# Designing a nanobody against a DUF5615 domain-containing protein

The target is a DUF5615 domain-containing protein from Phyllobacteriaceae: MRYLVDECLGHSIVRNLREAGHDVKWVGESSGGIPDEMVLAWSVDENRILLTQDFDFGELIFGRGYHAIGVVIIQIADFSGSWEEIAAATMKRLADLQQGFAGHLTVFGRDRVKSRSLPAL

The starting nanobody, numbered sequentially along its chain, is: QVQLQESGGGLVQAGGSLRLSCAASGSTSSIIASGWYRQAPGKEREFVAAIMRSGLTLYADSVKGRFTISRDNAKNTVYLQMNSLKPEDTAVYYCAVLADLGRWYMYWGQGTQVTVSS

Backbone model:
Amino acid sequence: MRYLVDECLGHSIVRNLREAGHDVKWVGESSGGIPDEMVLAWSVDENRILLTQDFDFGELIFGRGYHAIGVVIIQIADFSGSWEEIAAATMKRLADLQQGFAGHLTVFGRDRVKSRSLPAL
Amino acid sequence: QVQLQESGGGLVQAGGSLRLSCAASGSTSSIIASGWYRQAPGKEREFVAAIMRSGLTLYADSVKGRFTISRDNAKNTVYLQMNSLKPEDTAVYYCAVLADLGRWYMYWGQGTQVTVSS
């Protein structure tokens, strides 16, 4: 998969995604904040699924009509353990769900998933 | 490093037009996205338009059909053509660029005032 990972997702998730052979860019490799509109536009321009914890991306898409390839909101608070354990559990969920990411806003936690089709381009 | 110089703001009657310019200098080959934000008095800064390295454009709903973002790569300059201006478009307009300099950097211009009179 081709991913853009938002700043709020930890370094461990980025590392595990790269080790699994995904093409990953990470907003956390920035020297300052990047506005959400620019993050979203960047994901579209590079044909990347956006991974984030931030529900504000839902407002950008459904409330303000911005485009996305696919957006995944990960409810990290649903997971427990060390950062490494959270990353491993998240990676298992991503692998199980990833075929449904394109064209959707997907919200998942430890035990649940909800998916909503993105507006047509 | 990237430096931005905005120009083209001013006072205009409703229904009129302005063109904003943002000239970039320094490490301009590192720019992967350019855009415009605006901030009206007492309001939060809001997105207006962006143009990506590939040429993909993105617009806020409030400006679609009225504003056009474009780029002249030879001059390292991004333009915002603003047509059918409304009093609600009155704001300070900020140029913004996203650059890849080994890390991701967001650069902002100083802002240019646009005032649309009724």

Every structure and binding outcome here comes from prediction rather than measurement.

## Contacts around the target's Y66 and W42

With L58V in place, the target is predicted to be engaged better than by the starting nanobody. In CDR2, leucine reaches the target's A41 and Y66, whereas the shorter valine keeps only Y66. Losing a contact does not explain a gain, though the compact side chain may fit more easily. This design becomes the template, the best so far and the basis for further swaps.

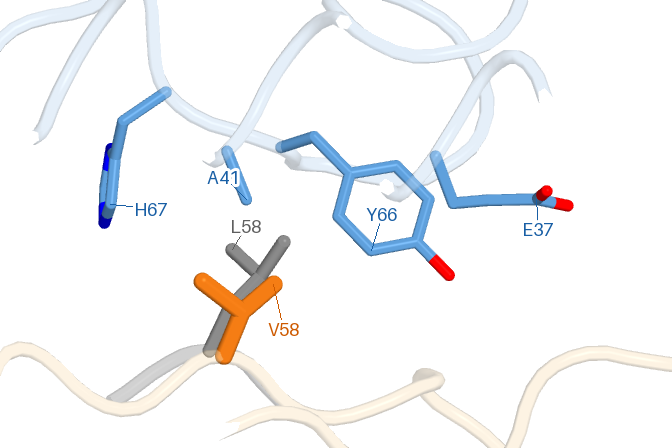
L58V is shown near the target's A41 and Y66, with the old side chain gray, the new one orange and target residues blue. Each close-up shows one of several predicted models, with close polar atoms joined by dashes; the text counts only contacts that most of the models share.

The predicted takeaway for I32F is that binding deteriorates. This CDR1 position still meets the target's W42, and the ring also reaches E46. Over in CDR3, however, W104 loses the target's K25 and its hydrogen bond to the W26 backbone, while M106 loses the target's I34. In this setting, the ring seems to unsettle the neighboring loop. The template keeps I32.

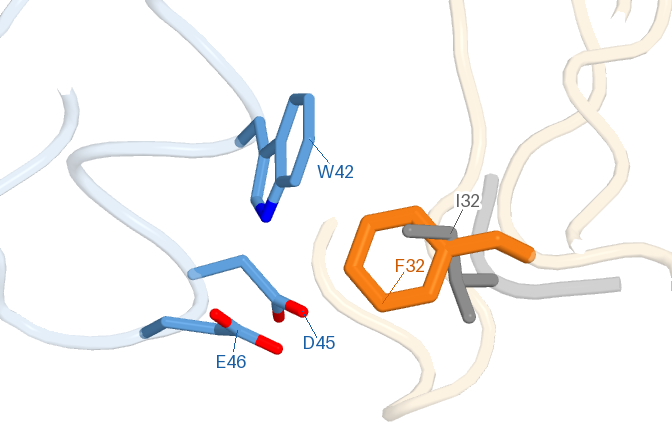
I32F is shown with the target's W42, D45 and E46.

For the L98R variant, predicted binding deteriorates sharply. This CDR3 leucine lies against the target's I34 and W42, but arginine retains only W42. The nanobody shifts, its I32 leaving the target's W42 and its Y37 leaving P35, despite new contacts elsewhere. A long, charged side chain probably suits this hydrophobic patch poorly, and L98 stays.

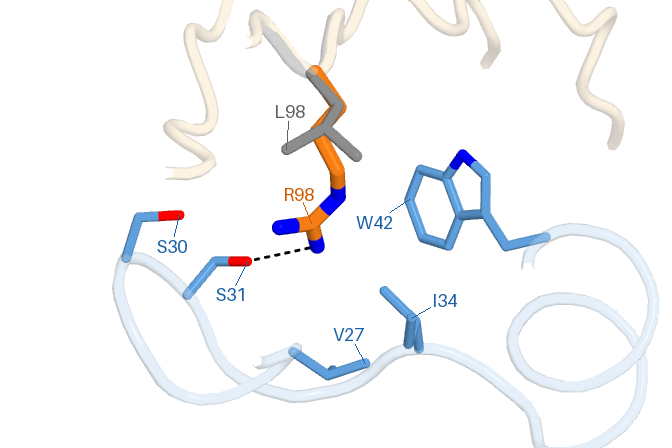
L98R is shown near the target's I34 and W42, with the old binder overlaid on the new pose.

## CDR2 and the target's helix

With A50F in place, modelled binding is much weaker than the template's. The CDR2 alanine only grazes the target's M38, while phenylalanine presses against both E37 and M38. Yet the binder's W104 loses its backbone hydrogen bond to the target's E29, M106 loses I34, and W108 loses P35. The rigid ring may overfill the space and pry the partners apart. The swap is dropped.

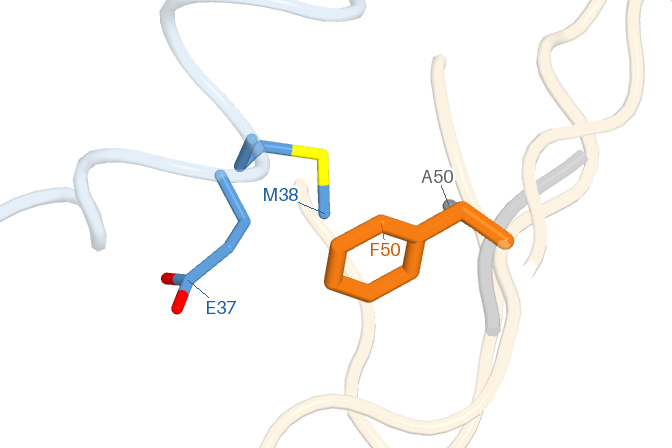
A50F is shown with the target's E37 and M38.

For A50I together with Y105W, the prediction is that binding improves. Isoleucine meets the target's E37, M38 and A41, and the binder's A33, L98 and M106 all gain contact with M38. In CDR3, tryptophan rests against the target's S31 as tyrosine did. Snugger hydrophobic packing around M38 is a plausible explanation, although the swaps cannot be credited separately. Both enter the template.

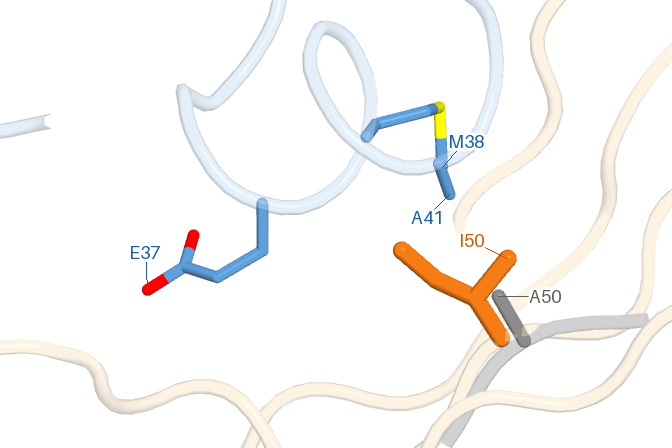
A50I is shown with the target's E37, M38 and A41.

For the S54R variant, binding to the target probably persists unchanged. The CDR2 serine hydrogen-bonds to the target's D45 through its side chain. Arginine lies against D45 and bonds through its backbone instead, while the binder's L56 gains the target's A41. No salt bridge appears, so the added charge seems to bring little. The template retains serine.

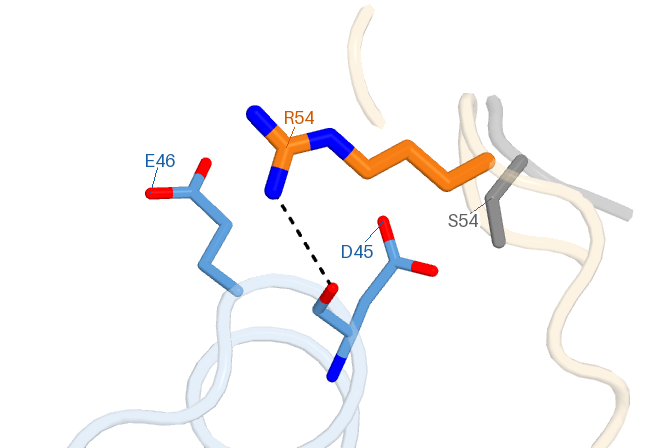
S54R is shown with the target's D45 and E46.

With I50R in place, the target is predicted to be engaged far worse than by the template. Isoleucine sits among the target's E37, M38 and A41, but with arginine no reliable complex emerges, so there are no new contacts to read. Although E37 offers an opposite charge, the space probably cannot accommodate so long and polar a residue. I50 remains.

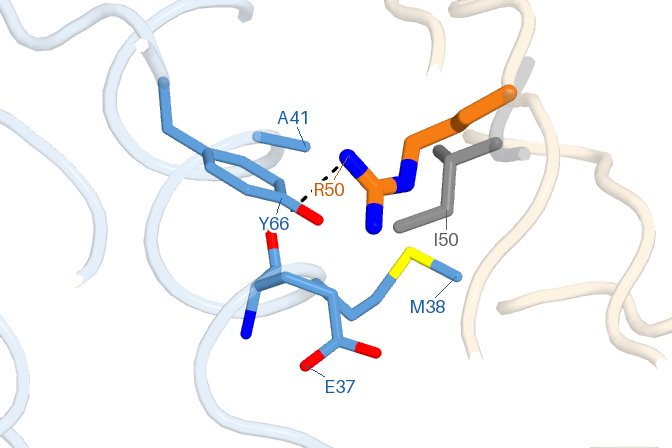
I50R is shown with the target's E37, M38, A41 and Y66.

## The E29–S31 loop and the surface around M38

For R103Y combined with W104Y, the computed result is that binding improves. In CDR3, Y103 preserves arginine's contact with the target's E29 and its hydrogen bond to the S30 backbone, and adds packing against S30. Y104 gives up tryptophan's contacts with the target's K25, W26 and V27, but keeps S30, W42 and the backbone pairing with E29 and S31. The binder's M106 gains a backbone hydrogen bond to S31. Together the tyrosines may seat CDR3 more closely along this target loop, and both join the template.

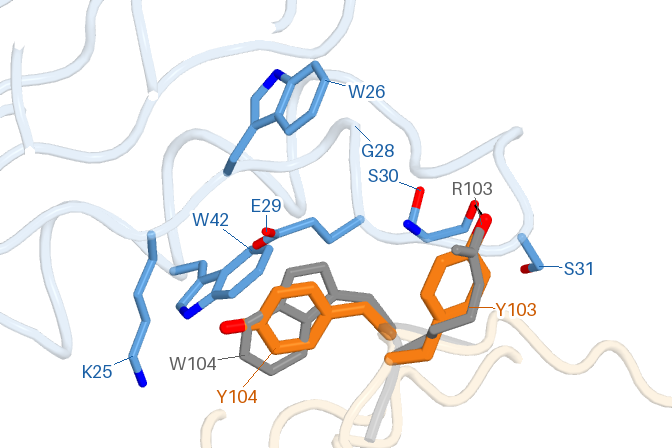
R103Y and W104Y are shown with the target's K25, E29, S30, S31 and W42.

For the variant carrying I32W and L98N, predicted binding falls steeply. W32 meets the target's W42 as isoleucine did, but N98 only brushes I34 and M38 and loses W42, all of which leucine contacts. Hydrogen bonds from the binder's Y37 to the target's E37, and from M106 to S31, also vanish. The result fits a need for hydrophobic packing at position 98, as L98R suggests, though W32 may share the blame. Neither swap is kept.

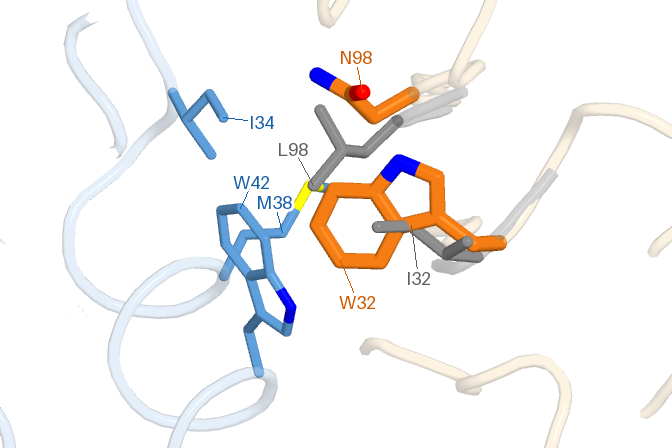
I32W and L98N are shown with the target's I34, M38 and W42.

With A33D in place, the modelled interaction is far weaker than the template's. The CDR1 alanine touches the target's M38. Aspartate adds A41 and a hydrogen bond to the W42 backbone, but brings negative charge close to the target's D45. The nanobody shifts, and its M52, S54 and L56 lose their respective holds on W42, D45 and V44. Repulsion and the cost of burying a charge are likely causes, and A33 stays.

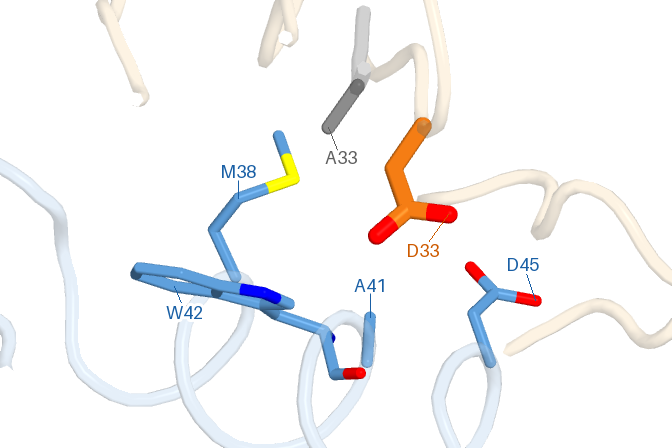
A33D is shown with the target's M38, A41, W42 and D45.

## The CDR2 and CDR3 flanks

The predicted takeaway for M52L with W105Y is that binding deteriorates. In CDR2, leucine keeps methionine's contacts with the target's A41 and D45 but trades W42 for V44, while position 105 still meets S31. The binder's R53 gains a salt bridge to D45, but S54 loses its hydrogen bond there, A33 leaves M38, and D100 approaches the target's like-charged E46. Either swap could drive this rearrangement, and the template takes neither.

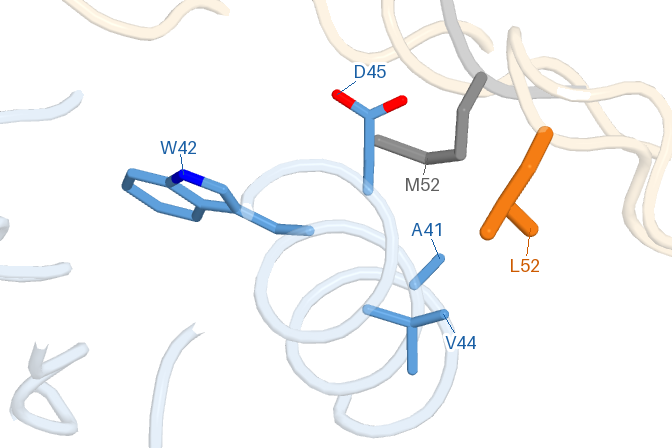
M52L is shown with the target's A41, W42, V44 and D45.

For the variant pairing M52L with Y104W, binding probably deteriorates by a wide margin. L52 again lacks the target's W42, and the binder's L56 loses D45. W104 keeps tyrosine's contacts and adds the target's K25, which also forms a salt bridge with the binder's D100. These contacts do not account for so large a loss, and both swaps are set aside.

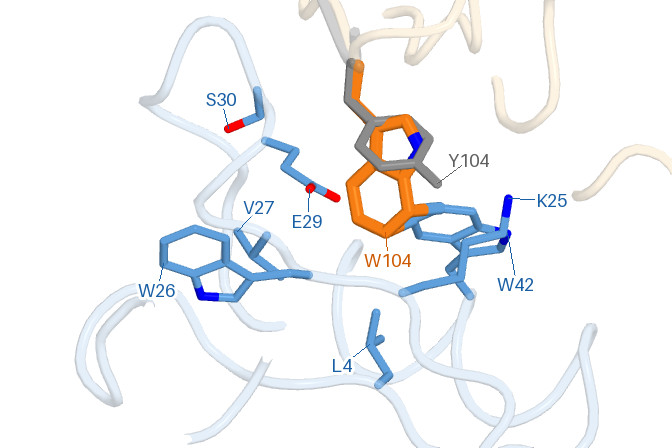
Y104W is shown with the target's K25, E29, S30 and W42.

With Y103F in place, the target is predicted to be engaged about as well as by the template. Removing the hydroxyl removes the hydrogen bond to the target's S30 backbone, while the ring still lies against E29 and S30. That bond therefore appears dispensable. With no gain, the template keeps tyrosine.

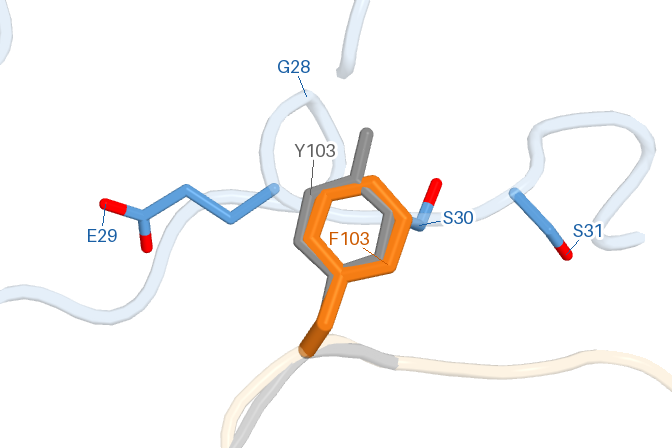
Y103F is shown with the target's E29, S30 and S31.

For M52L alongside L56R, the prediction is that binding holds steady. L52 once more misses the target's W42. Nearby in CDR2, R56 keeps leucine's contact with the target's V44 and turns simple packing against D45 into a salt bridge, while the binder's S54 gains a backbone hydrogen bond to D45. These gains may offset a cost at position 52, or both swaps may be nearly neutral. Either way, M52L need not be harmful in every combination, so Y104W may contribute to the earlier large loss. The template is unchanged.

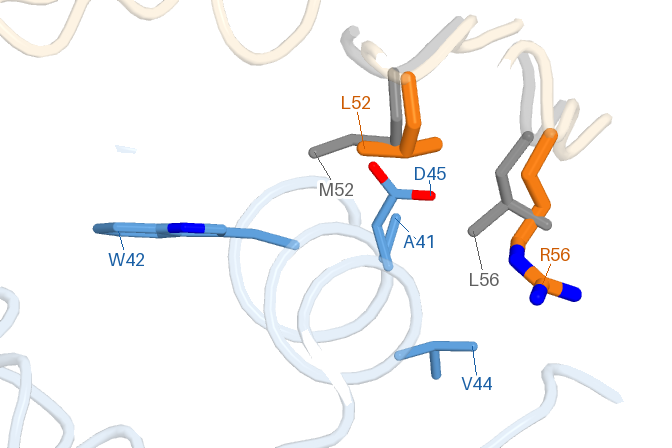
M52L and L56R are shown with the target's A41, W42, V44 and D45.

For the variant with I32F and V58I, binding probably stays about the same. F32 contacts the target's W42 as isoleucine does, and position 58 exchanges the target's Y66 for A41. The CDR3 losses seen earlier with I32F do not recur, which suggests that the ring's cost depends on its surroundings. Neither swap is adopted.

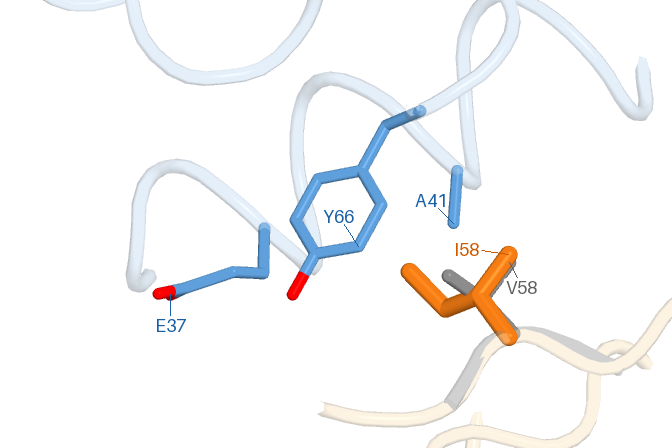
V58I is shown with the target's E37, A41 and Y66.

With M52V and Y104S in place, predicted binding is weaker than the template's. Valine loses the target's W42, whereas serine retains the backbone pairing with E29 and S31 and still touches S30 and W42. The binder's R53 forms a salt bridge with the target's D45, but S54 and L56 lose that residue, and A33 loses M38. The smaller side chains may fill the interface less well, though their separate effects are unknown. Both are dropped.

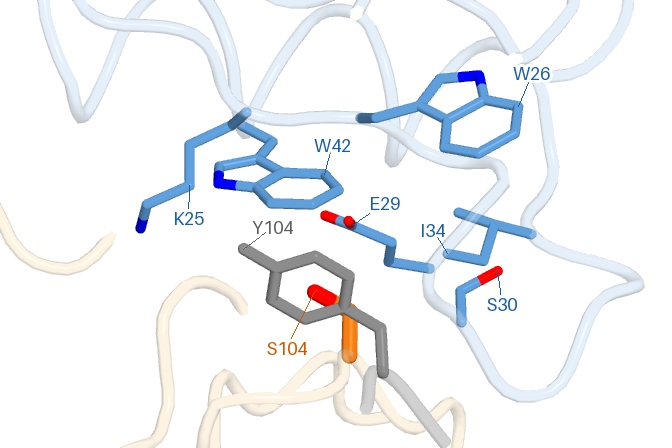
Y104S is shown with the target's E29, S30, I34 and W42.

## What the target asks of a binder

The best design overall carries A50I, L58V, R103Y, W104Y and Y105W. Its interface is modelled with confidence, and it is predicted to bind far better than the starting nanobody.

Its sequence is: QVQLQESGGGLVQAGGSLRLSCAASGSTSSIIASGWYRQAPGKEREFVAIIMRSGLTVYADSVKGRFTISRDNAKNTVYLQMNSLKPEDTAVYYCAVLADLGYYWMYWGQGTQVTVSS

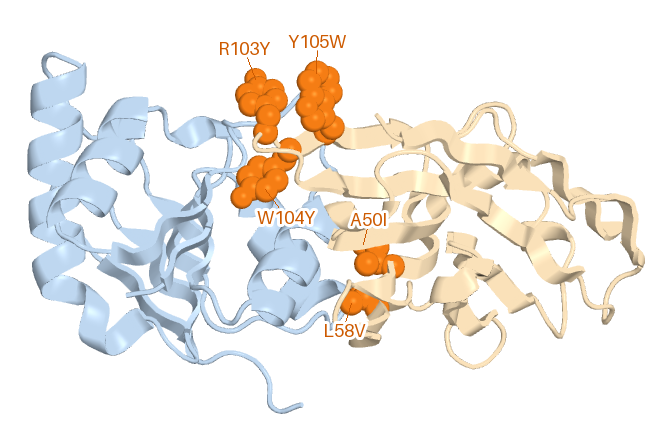
The final complex shows the target in pale blue, the binder in pale orange and the side chains that differ from the start as orange spheres.

The predictions favor closely fitting, nonpolar side chains over the target's I34, M38, A41 and W42. The binder supplies a small A33, a medium-sized I50, and I32, M52, L98 and M106, with a compact V58 beside the target's Y66. Its framework residues Y37, F47 and W108, never varied here, cover the target's P35, E37 and Y66.

Along the target's E29–S31 loop, the predictions favor backbone pairing supported by aromatic residues: tyrosine or phenylalanine at binder position 103, with Y104 and W105, although their individual contributions are unresolved. Beside the target's D45, arginine is tolerated at position 54, and at 56 in combination with M52L, but brings no predicted net gain.

The swaps to avoid put charge at binder positions 33, 50 or 98, a bulky ring at 50 or, probably, a short polar residue at 98. Against this target, the predictions reward a well-fitted hydrophobic center more reliably than an added salt bridge.